The binder covers a surface of the ribosomal silencing factor RsfS where β-strands meet a helical stretch rich in aromatic side chains, with loops and acidic residues alongside. The design is a helical minibinder of 64 residues. Every structure and ranking here is a computer prediction, and none is a measurement of binding.

Target sequence: MVDLVETSLDDDKAEDITVIALAGKSSIAEYMVIASGRSSRQVGAMADHLAEKLKALGLGVTVEGKAAGDWVLLDAGDVVVHLFRPEVRAFYNLEKMWGVAPPARAMAPSAGSFAPTPA

Starting binder: NPLLYLFRIFAEVTLAEVKMLEKRGFDPKKVERLKKMAEDILNSPNPKEADRDRFWEAMKDAVQ

In silico complex, binder last:
Amino acid sequence: MVDLVETSLDDDKAEDITVIALAGKSSIAEYMVIASGRSSRQVGAMADHLAEKLKALGLGVTVEGKAAGDWVLLDAGDVVVHLFRPEVRAFYNLEKMWGVAPPARAMAPSAGSFAPTPA
Amino acid sequence: NPLLYLFRIFAEVTLAEVKMLEKRGFDPKKVERLKKMAEDILNSPNPKEADRDRFWEAMKDAVQ
Repeated sequence: MVDLVETSLDDDKAEDITVIALAGKSSIAEYMVIASGRSSRQVGAMADHLAEKLKALGLGVTVEGKAAGDWVLLDAGDVVVHLFRPEVRAFYNLEKMWGVAPPARAMAPSAGSFAPTPA
Repeated sequence: NPLLYLFRIFAEVTLAEVKMLEKRGFDPKKVERLKKMAEDILNSPNPKEADRDRFWEAMKDAVQ
């Protein structure tokens, strides 16, 4: 399932695809996938394509946040996918929450509070 | 105001995550606290980075 998610996002030209194995961290899911889209339209398209492919596998998929195109949460049970515009991703900073390094692009200064932090 | 926009989105995403945690049966007292914190940020005329930081500390506690 994670391979299908990564392939779909890569085909849609998602940036900075990050896969987090949640074993030993949380029972929310087995994997969390985080990816960036450069526009609201791309974020929406990635969400639509993913939802269709996951539904074709017979999975129950819940999609939240698609209307504005700034963020989308896809809940597919064992895999949870977050799609963000880059500035939203940097501010939300799920990588810090889960103890993984943010992508190099997300470390650049932004309008949010995320600044390069020592360590 | 770009910072207010980012806080609004933060609250919206975290409310979606709280709904997911409720569905998965996480501790209802912790989940309700997260929901209230996210709603407070969403409705605040002047949200602060400390509010985001406190939320993340509560989220870490709830999901572990």

Binder helix 1 lies across target W71, F91 and Y92, and its E17 hydrogen-bonds to target H82 and Y92. Near the end of that helix, K19, K23 and R24 face target E64 and D75. Binder helix 3 reaches target F91, Y92, M97 and W98. Each variant is made from the parent, the best design so far, and compared with it.

F10I with E49N ranks about level with the parent. Isoleucine at binder position 10 touches target F91 and Y92 just as phenylalanine does, which suggests that an aromatic ring is not essential there. Position 49 has no lasting target contact as either residue. Neither mutation is kept.

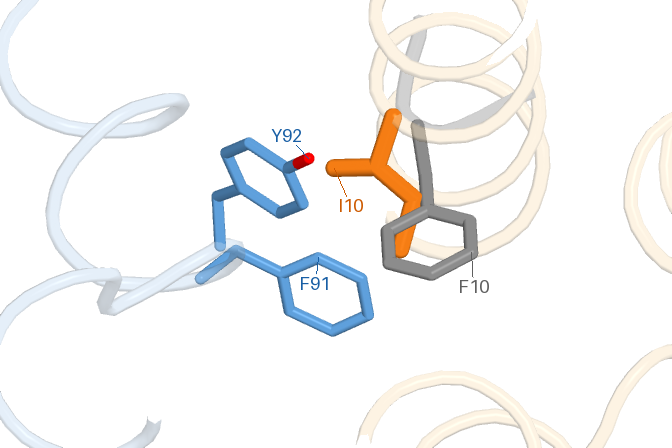
Binder F10I beside target F91 and Y92, with the old side chain in gray, the new one in orange and target residues in blue. These views use one predicted model apiece and draw its polar contacts as dashes; a bond that most other predictions lack is treated as absent in the text.

E17W with E49F leaves predicted affinity essentially unchanged. Tryptophan keeps a hydrogen bond to target H82, loses the one to Y92, and adds contacts with target I28, M32, L73 and M97. Binder F49 now reaches target F91. The added nonpolar contact may offset the lost bond, but the parent stays.

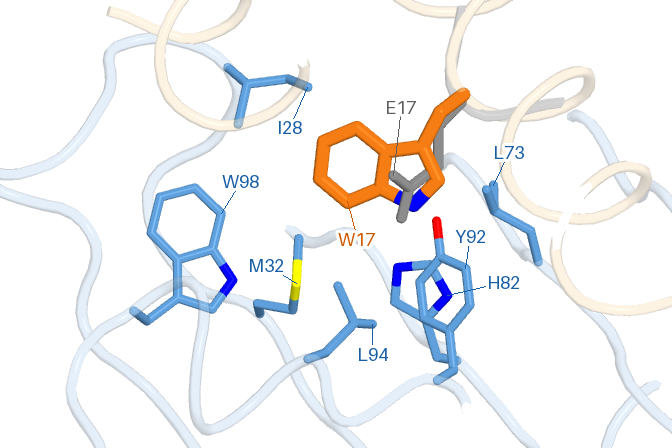
Binder E17W among target I28, M32, L73, H82 and Y92.

The variant carrying M20I and K23Q also ranks about the same. Isoleucine retains methionine's contacts with target I28, D75 and V80 and adds L73. Glutamine gives up lysine's hydrogen bond to target T62 and salt bridge to D75, which it now only grazes. A gain and a loss may cancel, or both may be small. The pair is dropped.

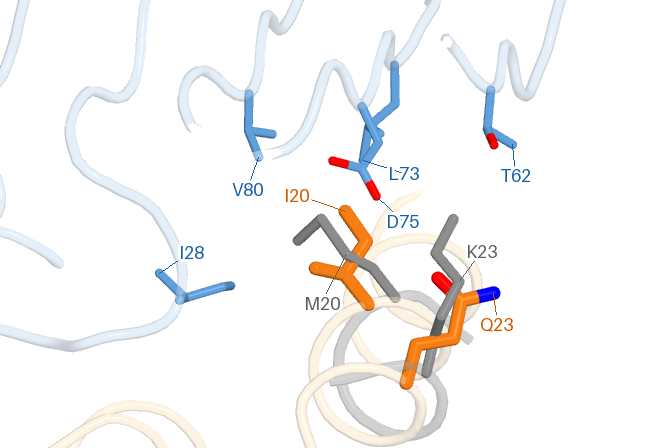
Binder M20I and K23Q with target I28, T62, L73, D75 and V80.

F7S with V13W ranks lower and is discarded. Serine loses the contact with target F91. Tryptophan keeps target W71 and F84 and reaches H82 and L94, but leaves Y92, and binder E17 loses its hydrogen bond to that tyrosine. Either crowding at position 13 or the missing ring at 7 could be responsible.

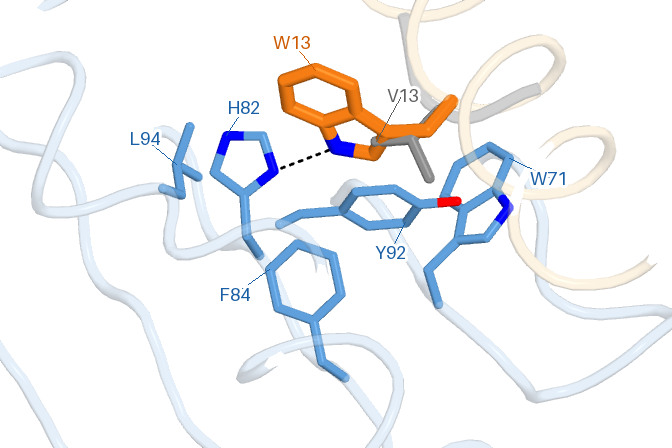
Binder V13W with target W71, H82, F84, Y92 and L94.

With K23R and R24K, predicted affinity is higher. Position 23 trades a hydrogen bond to target T62 and a salt bridge to D75 for packing against T62 and a salt bridge to E64. Lysine at 24 preserves arginine's hydrogen bonds to the backbone of target I28 and G77 and its salt bridge to D75, while binder F26 gains contact with target S27. Net charge is the same, so the benefit probably lies in how the side chains fit. This variant becomes the parent.

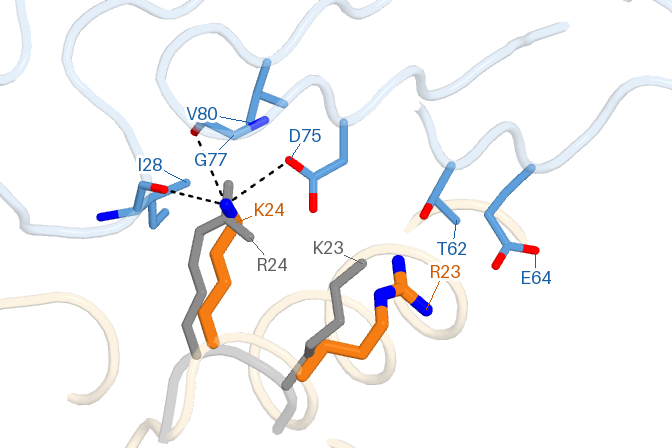
Binder K23R and R24K near target I28, T62, E64, D75 and G77.

R52K with W56Q makes no clear difference to the ranking and is not kept. Both new side chains retain the old hydrogen bonds to the target backbone, position 52 to F91 and position 56 to Y92. Glutamine still touches target M97 but no longer packs against Y92 or L94, so the bulk of tryptophan seems dispensable.

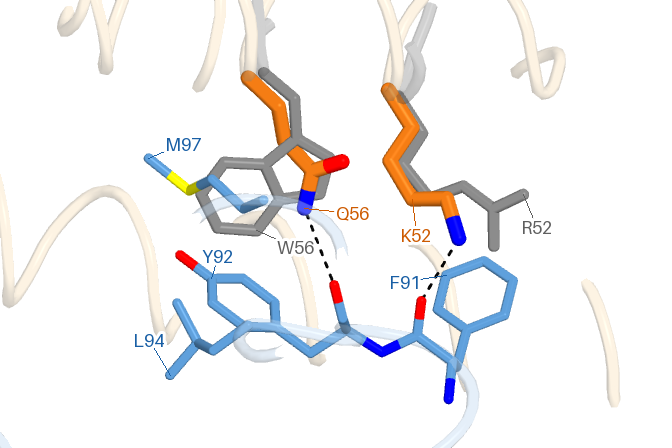
Binder R52K and W56Q beside target F91, Y92, L94 and M97.

F10I paired with V63A ranks alongside the parent, which is retained. Isoleucine again holds target F91 and Y92. Alanine loses packing against target S26 and W98 but keeps I28, along with a hydrogen bond to S26 that comes from the binder's backbone and so needs no particular side chain.

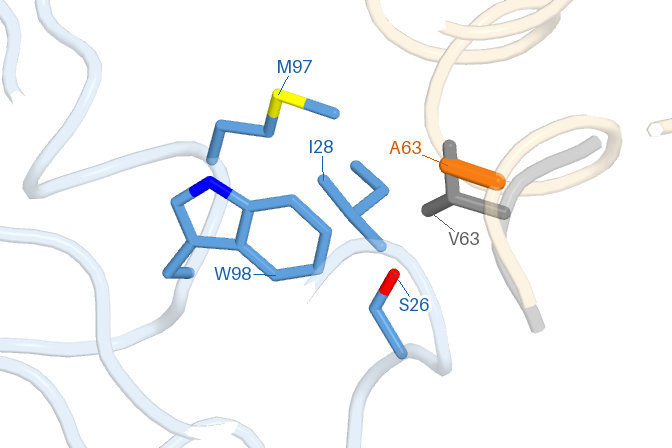
Binder V63A with target S26, I28, M97 and W98.

Y5R with W56M ranks higher, and both are carried forward. Position 5 loses its hydrogen bond to target D70 and makes no persistent contact in this structure. Methionine at 56 stays against target Y92 and M97, without tryptophan's backbone hydrogen bond or its contact with target L94. A flexible side chain may fit better there, and arginine may suit the nearby acid, but the contacts show only losses and do not explain the gain.

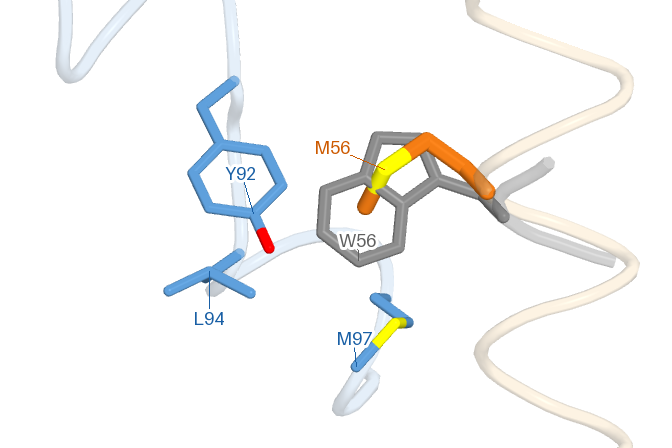
Binder W56M next to target Y92, L94 and M97.

For L3S with R52K, predicted affinity is higher. Leucine at 3 only brushes target F91, and serine has no regular partner. Lysine at 52 rests on target F91 and hydrogen-bonds to its backbone, as arginine does. These nearly identical contacts offer no clear reason for the improvement. The parent takes on both mutations.

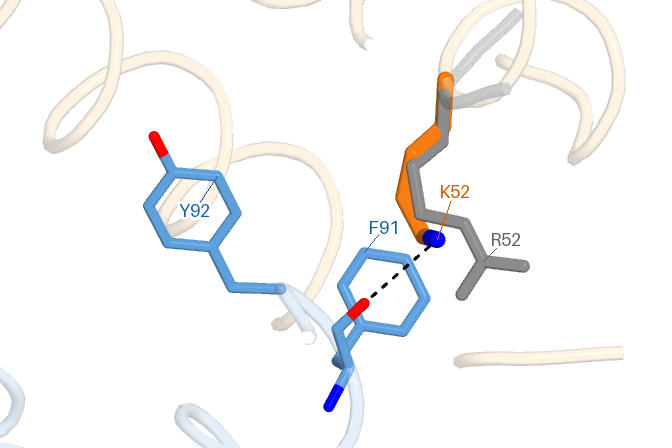
Binder R52K with target F91 and Y92.

V13P with K24R ranks far lower and is rejected. Proline keeps target W71 but loses F84 and Y92, and a salt bridge that binder R5 makes to target D70 in the current parent disappears. Arginine at 24 retains lysine's polar bonds, though its packing shifts from target I28 to G77. Proline lacks the backbone NH that a helix uses, so distortion of helix 1 is a likely cause, although the pair does not isolate it.

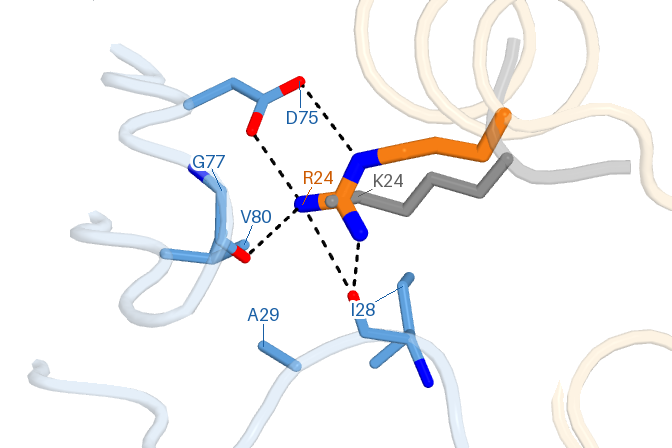
Binder K24R among target I28, A29, D75, G77 and V80.

R23K with K24R, a return to the starting residues at these positions, ranks lower. In the parent, binder R23 now pairs with target D75, and lysine loses that salt bridge while hydrogen-bonding to target T62. Arginine at 24 again packs against target G77 instead of I28, and binder F26 leaves target S27. The order of the two basic residues appears to matter, and R23 and K24 stay.

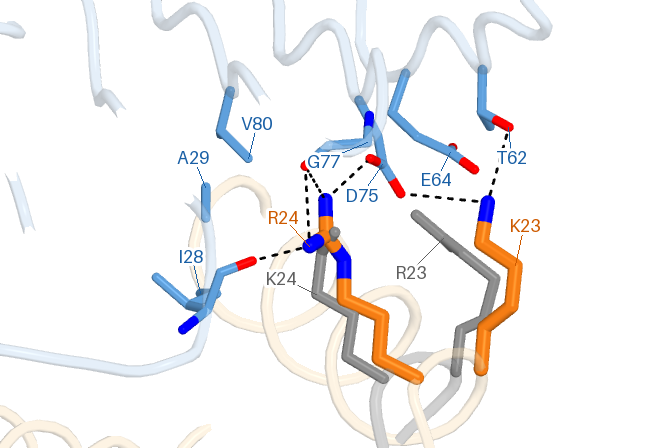
Binder R23K and K24R with target I28, T62, E64, D75 and G77.

With P2K and E17F, predicted affinity is far lower. Lysine adds a salt bridge to target E87. Phenylalanine sits against target I28, M32 and H82 but cannot make glutamate's hydrogen bonds to H82 and Y92, and binder T14 and M56 both lose contact with target Y92. The tolerated E17W variant keeps a bond to target H82, so lost hydrogen bonding is a likelier explanation than size alone. Neither mutation is adopted.

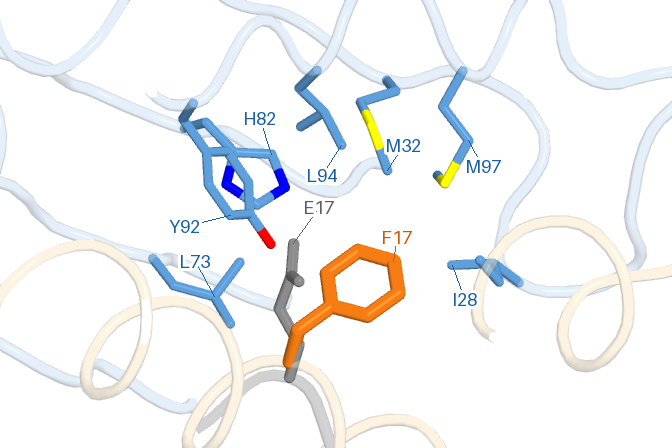
Binder E17F among target I28, M32, L73, H82 and Y92.

N1G with K60L ranks higher and becomes the parent. Position 1 has no stable contact before or after. Leucine at 60 keeps lysine's contact with target M97 and extends to W98, while binder K52 gains target Y92. A nonpolar side chain plausibly suits this methionine and tryptophan patch better than a charged one, though a contribution from glycine cannot be excluded.

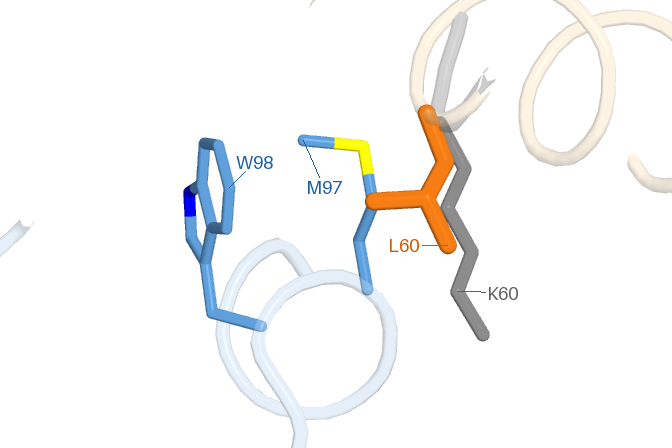
Binder K60L beside target M97 and W98.

F10L with L60Q lowers predicted affinity, so the parent stands. Leucine at 10 still meets target F91 and Y92, but binder E17 loses its hold on that tyrosine. Glutamine at 60 gains a hydrogen bond to the backbone of target M97 and loses W98. This fits a preference for nonpolar contact at 60, although the change at 10 may share the cost.

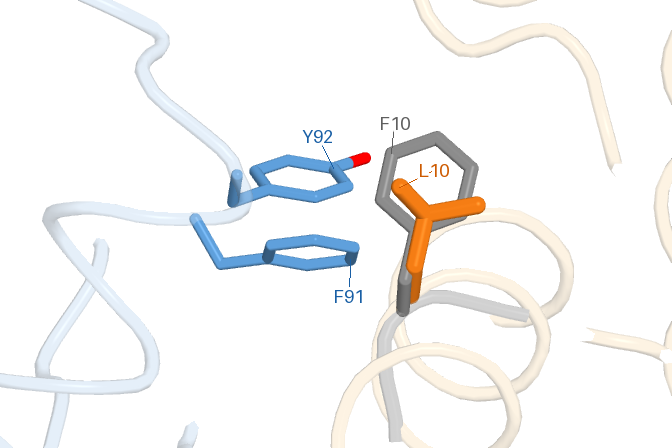
Binder F10L with target F91 and Y92.

The variant with I9V and E17T ranks lower and is set aside. Valine keeps target D70 and V88 and adds W71. Threonine makes only glancing contact with target L73, H82 and Y92, and glutamate's hydrogen bonds are gone. It is polar but probably too short to reach the same partners.

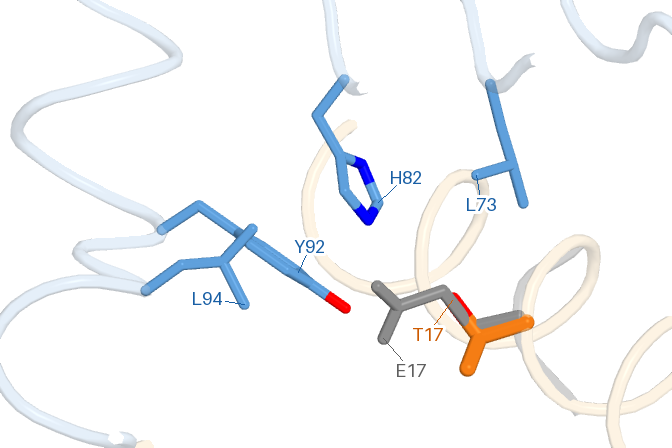
Binder E17T near target L73, H82, Y92 and L94.

I9V combined with K24V ranks far lower. Position 9 behaves as in the preceding variant. Valine at 24 only skims target S27, losing the salt bridge to D75, the packing against I28 and the hydrogen bonds to the I28 and G77 backbone. A short, uncharged side chain cannot supply this network, which probably accounts for much of the drop. The parent is unchanged.

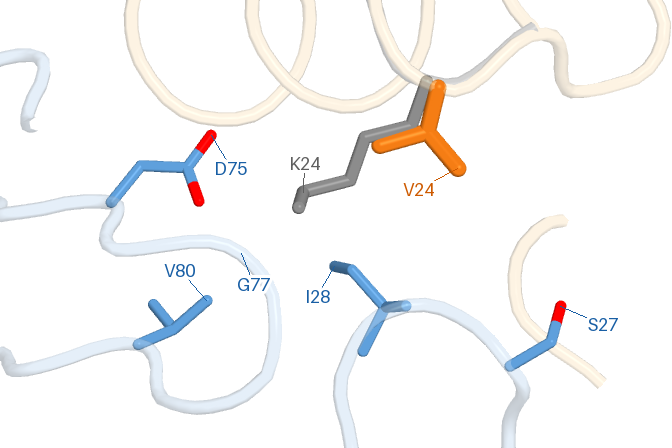
Binder K24V with target S27, I28, D75, G77 and V80.

For T14P with R23K, predicted affinity is far lower, and neither is kept. Proline touches target Y92 as threonine does. Lysine at 23 hydrogen-bonds to target T62 but loses the salt bridge to D75. These modest contact changes hardly explain so large a fall, and strain from a proline in the middle of helix 1 is a reasonable inference.

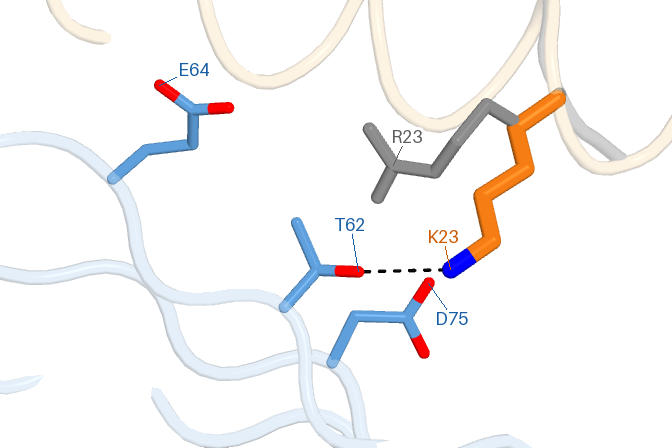
Binder R23K beside target T62, E64 and D75.

The best design overall is the parent formed by N1G and K60L. It carries N1G, L3S, Y5R, K23R, R24K, R52K, W56M and K60L, ranks far higher than the starting binder, and has a confidently predicted interface.

Final binder: GPSLRLFRIFAEVTLAEVKMLERKGFDPKKVERLKKMAEDILNSPNPKEADKDRFMEAMLDAVQ

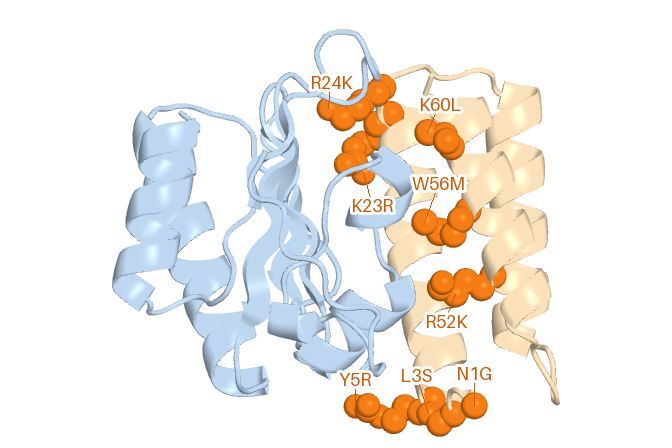
The whole final complex, with the target in pale blue, the binder in pale orange and side chains that differ from the start as orange spheres.

Against RsfS, the predictions favor an unbroken helix 1 that combines nonpolar packing with well-placed polar groups. Binder L6, F7, I9, F10 and V13 cover target W71, V88, F91 and Y92, while binder M20 and L21 meet target I28. Position 17 appears to need a side chain long enough to hydrogen-bond to target H82, and glutamate also reaches Y92. Arginine at 23 with lysine at 24 is the preferred arrangement near target D75, with the lysine also bonding to the backbone of target I28 and G77.

On helix 3, the favored set is K52 at the backbone of target F91, with binder M56, M59 and L60 over target M97 and, for L60, W98. Isoleucine is tolerated at binder position 10, as is alanine at 63. Since mutations come in pairs, their individual effects remain inferences. Within that limit, the predictions argue against proline inside helix 1, a short uncharged residue at 24, phenylalanine or threonine at 17, serine at 7 combined with tryptophan at 13, and leucine at 10 combined with glutamine at 60.